Client: The target is a TNase-like domain-containing protein from Nocardioides sp. Root190, possibly just one domain of it: MWRLQSRDGQLIAQLIVRSVGMPWIEANVVAGPVWDEHADLLISEFEANERAIETDDWNEADRLYGKVRSVTVLLNPDGIVVPEYLLHTDGTTARWRWHDEPFD

The starting binder is a nanobody: EVQLVESGGGLVQAGGSLRLFCAASGFTVSSAEMAWLRQAPGKRREWVALISGSGSTQYADSVKDRFTISRDNAKNTVSLQMNSLKPEDTAIYFCARLLPPDRLLWGQGTQVTVSS

Structure prediction before any mutation:
């Protein structure tokens, strides 16, 4: 089971995988104890990303993605910290892609 | 300006091999996340292969063990080696750079046609 955590190790969400495609893993979101403290940021990033796909204006999406990465940590099913990921969630579902090394 | 130019496409018989090349300019491929996608007539564009900045690779199930994505940092290129080609591999193949969060920058594509 994949988990999204705050940087101090508190659970933001459990991620229950529904499908594994390339490059995206898709999951249902189960809110953790600190979900409410992070929900506004996560959902704002999702909405900005959806707008950017439509408008090809990526400034806000990129800024919010950076904020998400600065306050979250993704753990794989083995409990290992994922070095690099792009995760989007509307609070009900999530999708992400990830790598063993930072993107840049 | 960022440019991606695909080459190496053509006509090949089933069971044959072909190598596609993607020349990048305006950025270095060495740490970039790069991919190949393809679009067959009347179908949606689909992911084929992806290579991370660190060199980790992913493949669509339909091409796994037949296709290999690789990077040549000295030439600033990405390539796709396609072996054991099948008629269903017929498509326009696109090189793409993936940018956070979900942005894709595309090349013009190169046609691959696999005859039975």
């Amino acid at each position: 089971m994949w988990r999204l955590q705050s940087r101090d190790g508190q659970l933001i969400a459990q991620l229950i995988v529904r499908s594994v495609g390339m490059p995206w893993i898709e999951a249902n979101v189960v809110a953790g104890p600190v979900w409410d403290e992070h929900a506004d940021l996560l959902i704002s990033e999702f909405e900005a990303n959806e707008r950017a796909i439509e408008t090809d204006d990526w400034n806000e999406a990129d800024r919010l993605y950076g904020k998400v990465r600065s306050v979250t940590v993704l753990l794989n099913p083995d409990g290992i910290v994922v070095p690099e990921y792009l995760l989007h969630t509307d609070g009900t579902t999530a999708r992400w892609r990830w790598h063993d090394e930072p993107f840049d | 300006e960022v440019q991606l130019v695909e080459s190496g496409g053509g006509l090949v018989q089933a069971g044959g091999s072909l190598r596609l090349f993607c020349a990048a300019s305006g950025f270095t491929v060495s740490s970039a996340e790069m991919a190949w996608l393809r679009q067959a007539p009347g179908k949606r564009r689909e992911w084929v292969a992806l290579i991370s900045g660190s060199g980790s690779t992913q493949y669509a199930d339909s091409v796994k063990d037949r296709f290999t994505i690789s990077r040549d940092n000295a030439k600033n290129t990405v390539s796709l080696q396609m072996n054991s080609l099948k008629p269903e591999d017929t498509a326009i193949y696109f090189c793409a750079r993936l940018l956070p969060p979900d942005r894709l920058l595309w090349g013009q594509g190169t046609q691959v046609t696999v005859s039975s």

What is the site like?

Consultant: It combines aromatic and nonpolar target residues, such as M22, W24, W58 and Y65, with charged ones, such as R95 and R97. All structures and binding effects here are computed predictions, not laboratory measurements. Numbering runs sequentially along each chain, without an antibody scheme.

At the start, the binder's CDR3 loop lies against the helical part of the site, and its D102 forms a salt bridge with target R95 on a strand. E33 in CDR1 pairs with target R97, CDR2 meets target M22, H99 and E101, and framework W47 covers target M22 and P23.

Client: What does S54A in the binder's CDR2 do?

Consultant: It is predicted to be neutral. Alanine rests against target E101 as serine does, suggesting that the hydroxyl adds little. Binder P101 also loses its contact with target N49. The starting sequence remains the best design so far.

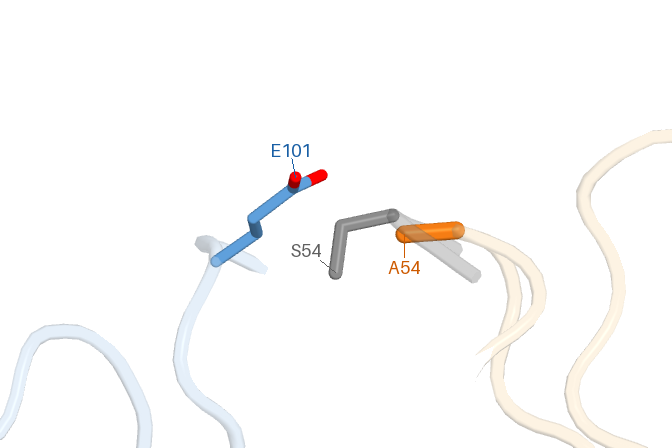
S54A beside target E101, with the old side chain gray, the new one orange and the target blue. Throughout, dashed lines are the polar contacts of just the one model drawn; only those that persist from model to model count as bonds in the text.

Client: And S54A/P101L, which also changes CDR3?

Consultant: That design comes out ahead in the prediction and becomes the best design so far. Binder P101 touches target N49, W58, A61 and Y65; leucine keeps the last three and reaches D62 in place of N49. Elsewhere, binder L50 meets target P23, and binder R103 gains a salt bridge with target D56. Binder S31 loses its hydrogen bond to target D104, while binder L98 and P100 loosen from target R97 and Y65, respectively.

Since S54A alone is neutral, leucine probably supplies the gain, perhaps by fitting this largely nonpolar helical surface better. Both substitutions carry forward.

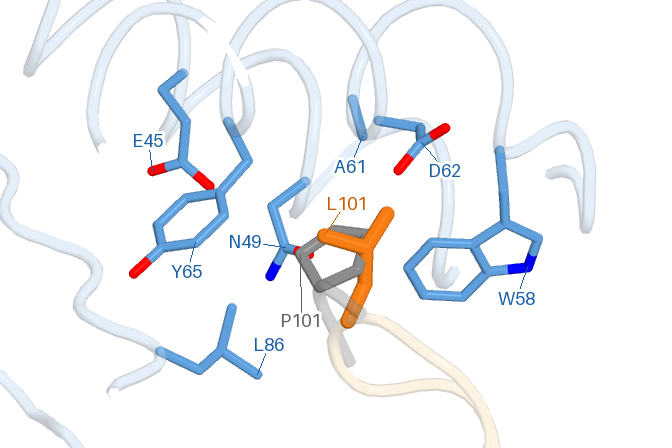
P101L among target N49, W58, A61, D62 and Y65.

Client: How does Q58R in CDR2 fare?

Consultant: It gives a large predicted loss and is dropped. Glutamine lies against target M22, whereas the arginine design cannot be placed reliably on the target. That leaves no new contacts to explain the result.

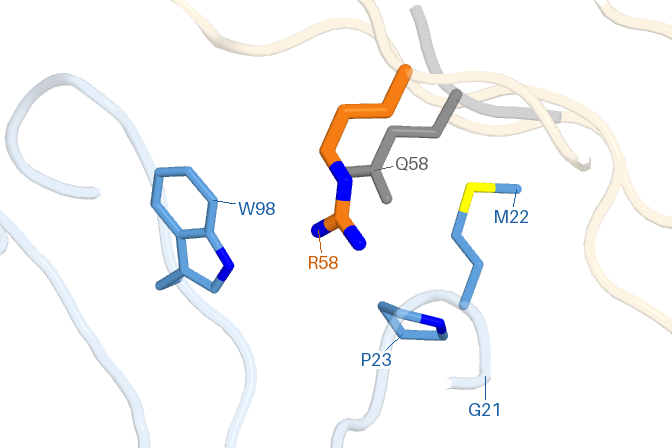
Q58R with target G21, M22, P23 and W98.

Client: What about S52V in the same loop?

Consultant: S52V is predicted to improve binding and is kept. In the preceding best design, serine hydrogen-bonds to target E101; valine instead sits against target H99. A small nonpolar group on the histidine ring may be worth more than a hydrogen bond for which water competes.

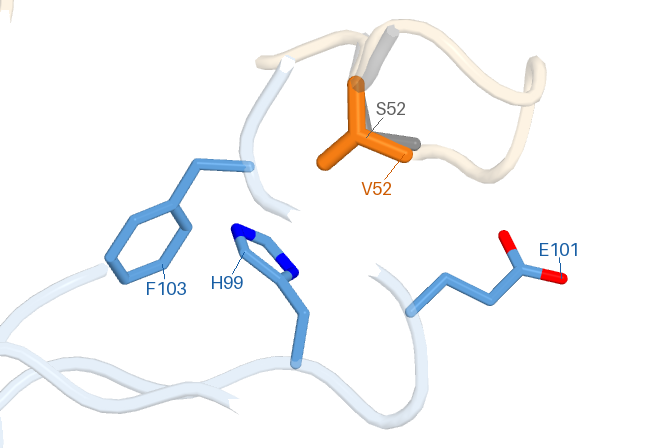
S52V with target H99, E101 and F103.

Client: With that valine in place, what does Q58R do?

Consultant: It comes out far behind in the prediction. Glutamine still touches target M22, and arginine again yields no dependable complex to interpret. The best design so far keeps Q58.

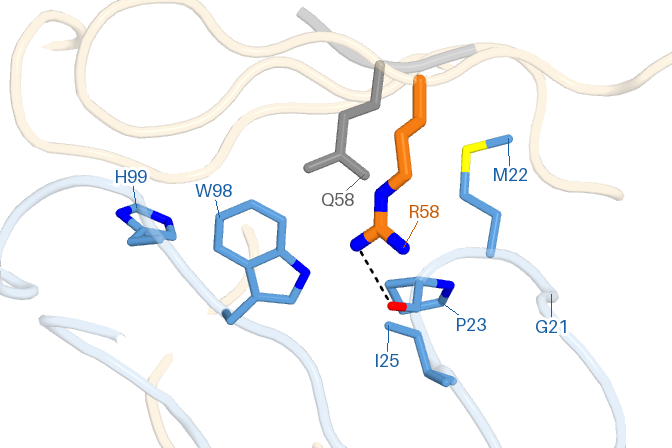
Q58R near target M22, P23, I25, W98 and H99.

Client: What happens with S56D/L101Y, in CDR2 and CDR3?

Consultant: The pair is predicted to be strongly deleterious, and neither is kept. Beforehand, binder S56 only grazes target E101, and binder L101 nestles among target W58, A61, D62 and Y65. Afterwards, the binder's placement is uncertain. Aspartate might repel target E101, or tyrosine might be too bulky for the leucine's space, but their effects cannot be separated.

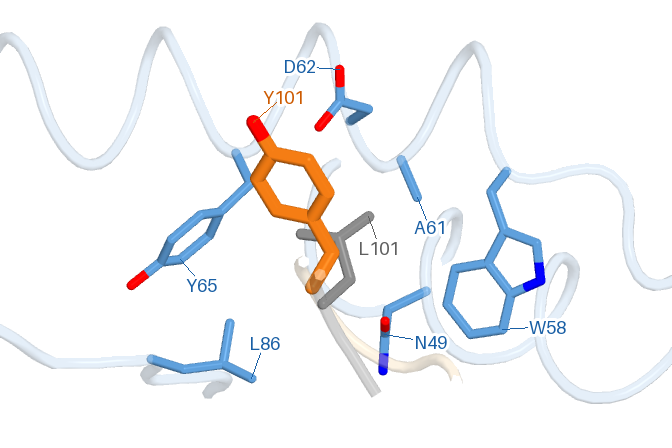
L101Y, overlaid on the earlier design's pose, with target W58, A61, D62 and Y65.

Client: And S31G in CDR1?

Consultant: This is a predicted gain, so glycine joins the best design so far. Both serine and glycine make only glancing contact with target D104, so the contacts do not explain it. Glycine allows more backbone shapes, which could help the loop settle.

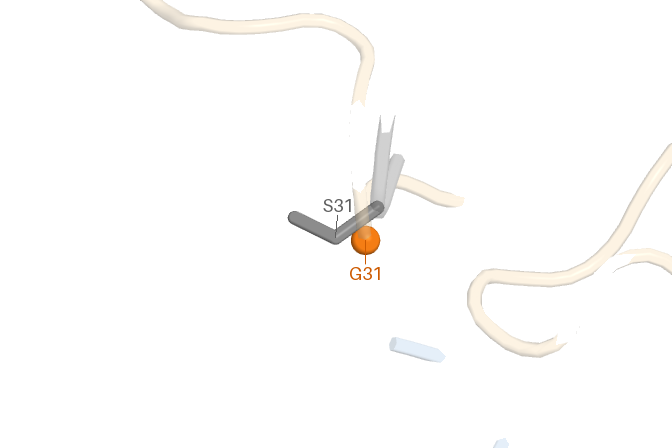
S31G, with no target residue close enough to draw.

Client: How does Q58R do on this glycine-containing design?

Consultant: It is predicted to impair binding severely and is left out. The glutamine's contact with target M22 again gives way to a complex too uncertain to read.

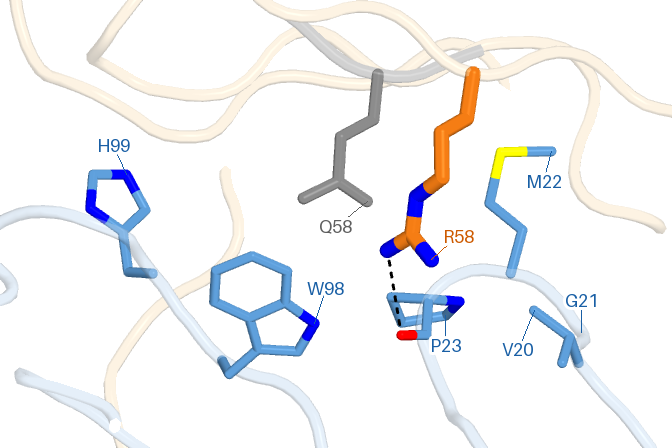
Q58R alongside target V20, G21, M22, P23, W98 and H99.

Client: What about Q58R/L98P, which pairs it with a CDR3 substitution?

Consultant: Together they are predicted to be beneficial, and both carry forward. Binder position 58 leaves target M22, and its arginine lies along target W98 and H99, hydrogen-bonding to the W98 backbone. Arginine suits such a spot because its flat end can rest on rings and donate hydrogen bonds. Binder position 98 only brushes target R97, as either leucine or proline.

Elsewhere, binder L50 meets target M22, binder S56 hydrogen-bonds to target H99, and the binder's own R97 forms a salt bridge with target D104. Binder A54 leaves target E101, and binder D102 loses close packing with target N49 and I53, though its hydrogen bond to N49 persists.

Q58R alone is a large predicted loss on the same background, so proline may reshape CDR3 in a way that accommodates the arginine. Without L98P alone, it is unclear whether arginine adds to the gain or is merely tolerated.

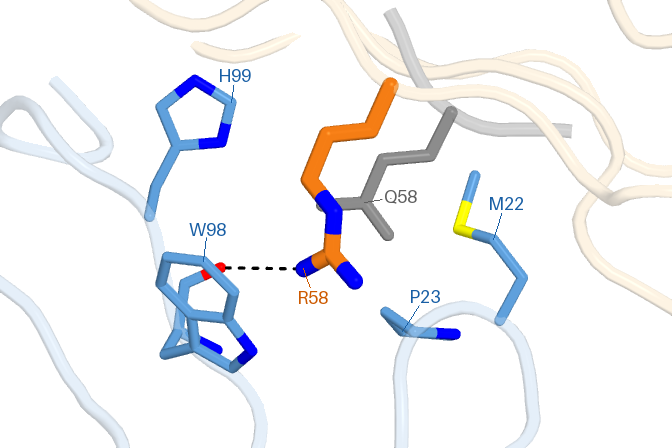
Q58R with target M22, P23, W98 and H99.

Client: What does G53Y/D102E, in CDR2 and CDR3, give?

Consultant: A large predicted loss, so the best design so far stands. Binder G53 shares a backbone-to-backbone hydrogen bond with target F103. Binder D102 sits against target W24 and W58, hydrogen-bonds to N49 and H88, and pairs with R95. The new design has no trustworthy placement. Glutamate keeps the charge but may overreach this network, or tyrosine may crowd the close backbone approach.

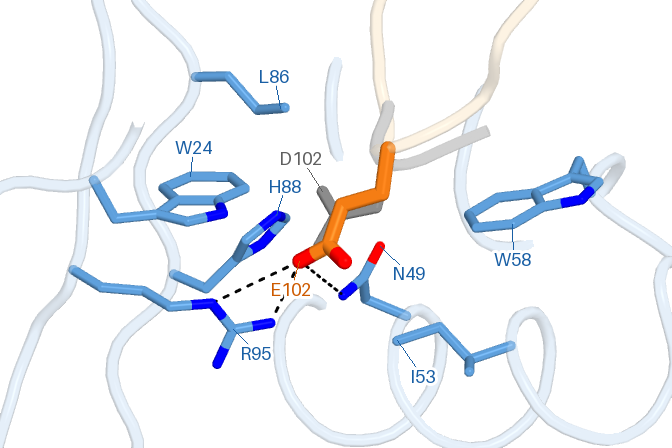
D102E among target W24, N49, W58, H88 and R95.

Client: And L50F/D102R, in those same loops?

Consultant: That design falls far behind in the prediction and is discarded. Binder L50's contact with target M22 and the network around binder D102 give way to an unresolved interface. Arginine would bring positive charge near target R95, and phenylalanine might crowd target M22; either could be responsible.

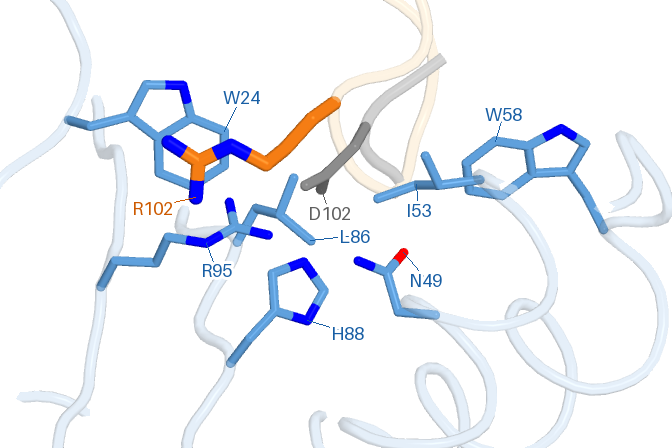
D102R, overlaid on the earlier design's pose, with target W24, N49, W58, H88 and R95.

Client: How about V29I in CDR1?

Consultant: It comes out about level in the prediction and is not adopted. Neither side chain holds a steady contact with the target, which may be why the extra carbon matters little. Binder D102 loses contact with target W58, without evident cost.

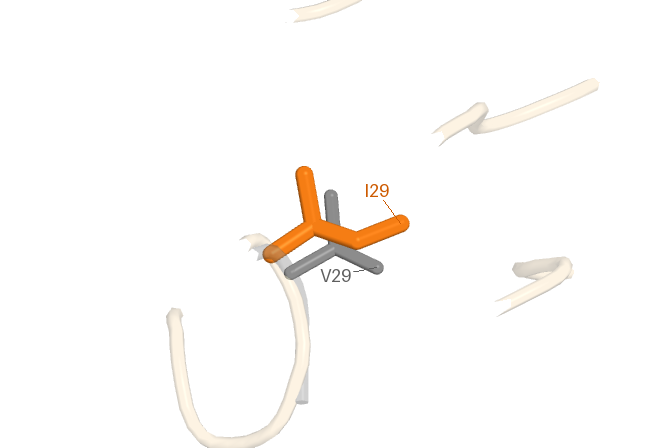
V29I, with no target residue near enough to show.

Client: What is the result for V52F/D102Q, in CDR2 and CDR3?

Consultant: It is predicted to impair binding greatly, and neither substitution stays. Binder V52 rests on target H99 and F103, and binder D102 pairs with target R95, but the variant finds no convincing arrangement. Glutamine removes the charge behind that salt bridge, while phenylalanine may overfill the valine's space. Every D102 replacement here comes with another substitution, so the need for aspartate remains an inference.

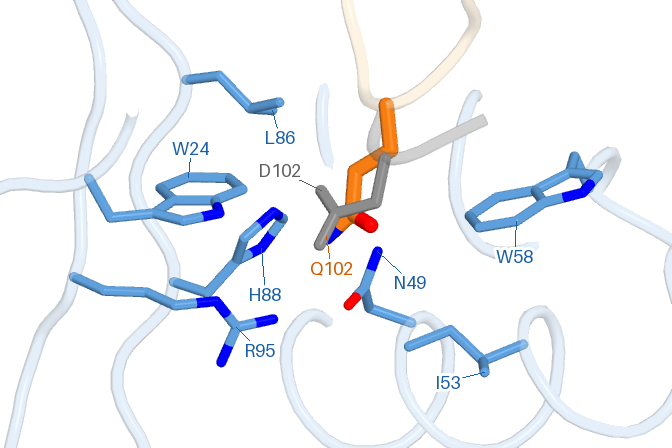
D102Q with target W24, N49, W58, H88 and R95.

Client: What about E33L/S56R, in CDR1 and CDR2?

Consultant: The predicted loss is large, and both are dropped. Binder E33 forms a salt bridge with target R97, leans on F103 and has a backbone hydrogen bond with D104. Binder S56 hydrogen-bonds to target H99 and E101. No reliable contacts emerge for their replacements. Leucine cannot keep the salt bridge, and arginine may be too long for the serine's place, so both are plausible causes.

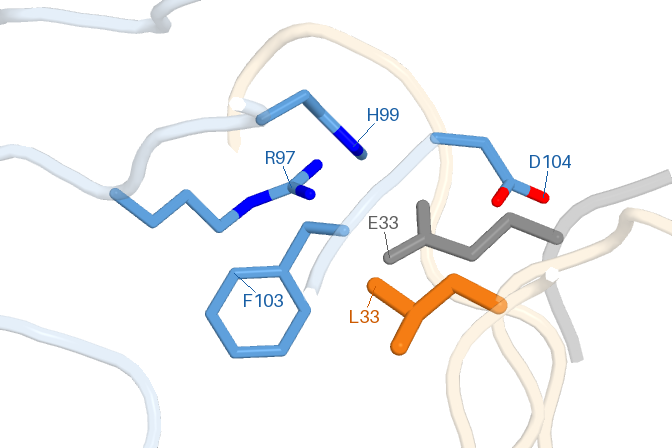
E33L with target R97, H99, F103 and D104.

Client: And L104I in CDR3?

Consultant: L104I is predicted to be neutral, and leucine stays. Neither isomer consistently touches the target, so moving the side chain's branch probably leaves the interface alone.

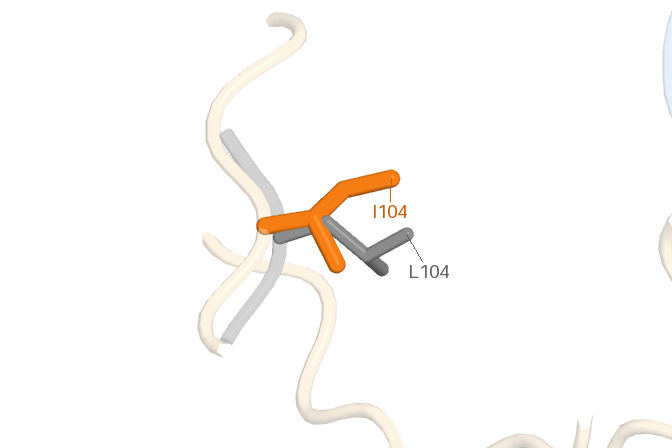
L104I, with no target residue within drawing range.

Client: How does E33A/R103Y, in CDR1 and CDR3, fare?

Consultant: It is predicted to be strongly deleterious and is not kept. Binder E33 pairs with target R97, while binder R103 pairs with target D56 and lies against W58. The variant's position on the target is undetermined. Neither alanine nor tyrosine can supply those salt bridges, which may explain the loss, though each one's share is unknown.

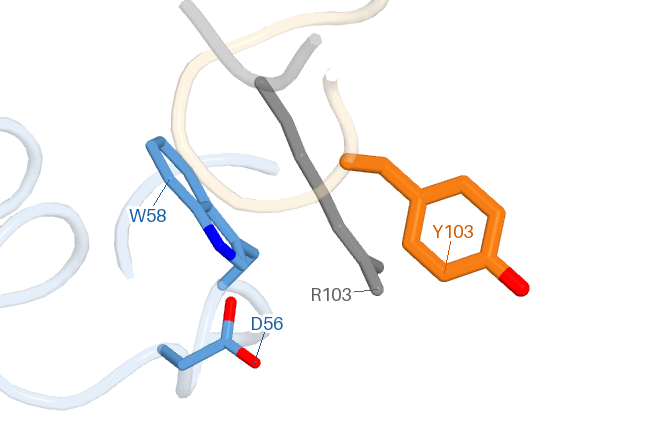
R103Y, overlaid on the earlier design's pose, with target D56 and W58.

Client: Which design is best overall?

Consultant: The one carrying S31G/S52V/S54A/Q58R/L98P/P101L, which comes out far ahead of the start in the prediction and has a confidently modelled interface: EVQLVESGGGLVQAGGSLRLFCAASGFTVSGAEMAWLRQAPGKRREWVALIVGAGSTRYADSVKDRFTISRDNAKNTVSLQMNSLKPEDTAIYFCARPLPLDRLLWGQGTQVTVSS

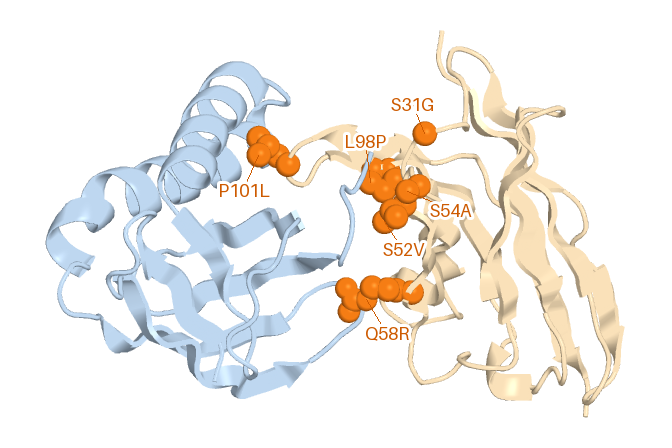
The whole final complex, with the target pale blue, the binder pale orange and side chains that differ from the start as orange spheres.

Client: What does this target want from a binder?

Consultant: The predictions favor matched charges: binder E33 with target R97, binder R97 with target D104, binder R103 with target D56, and binder D102 with target R95, supported by hydrogen bonds to target N49 and H88.

They also favor modest nonpolar side chains, with leucine at binder 101 against target W58, A61 and Y65, and valine at binder 52 against target H99 and F103. Binder W47, L50 and A60 surround target M22, while the small binder residues G53 and S56 supply hydrogen bonds. Glycine is preferred at binder 31, and arginine at binder 58 is favored only alongside proline at 98.

They argue against Q58R alone, and against combinations that remove those charges, lengthen binder D102 or put aromatic bulk at binder 50, 52, 53 or 101. Those combinations come as pairs, so no single member is proven to be the cause.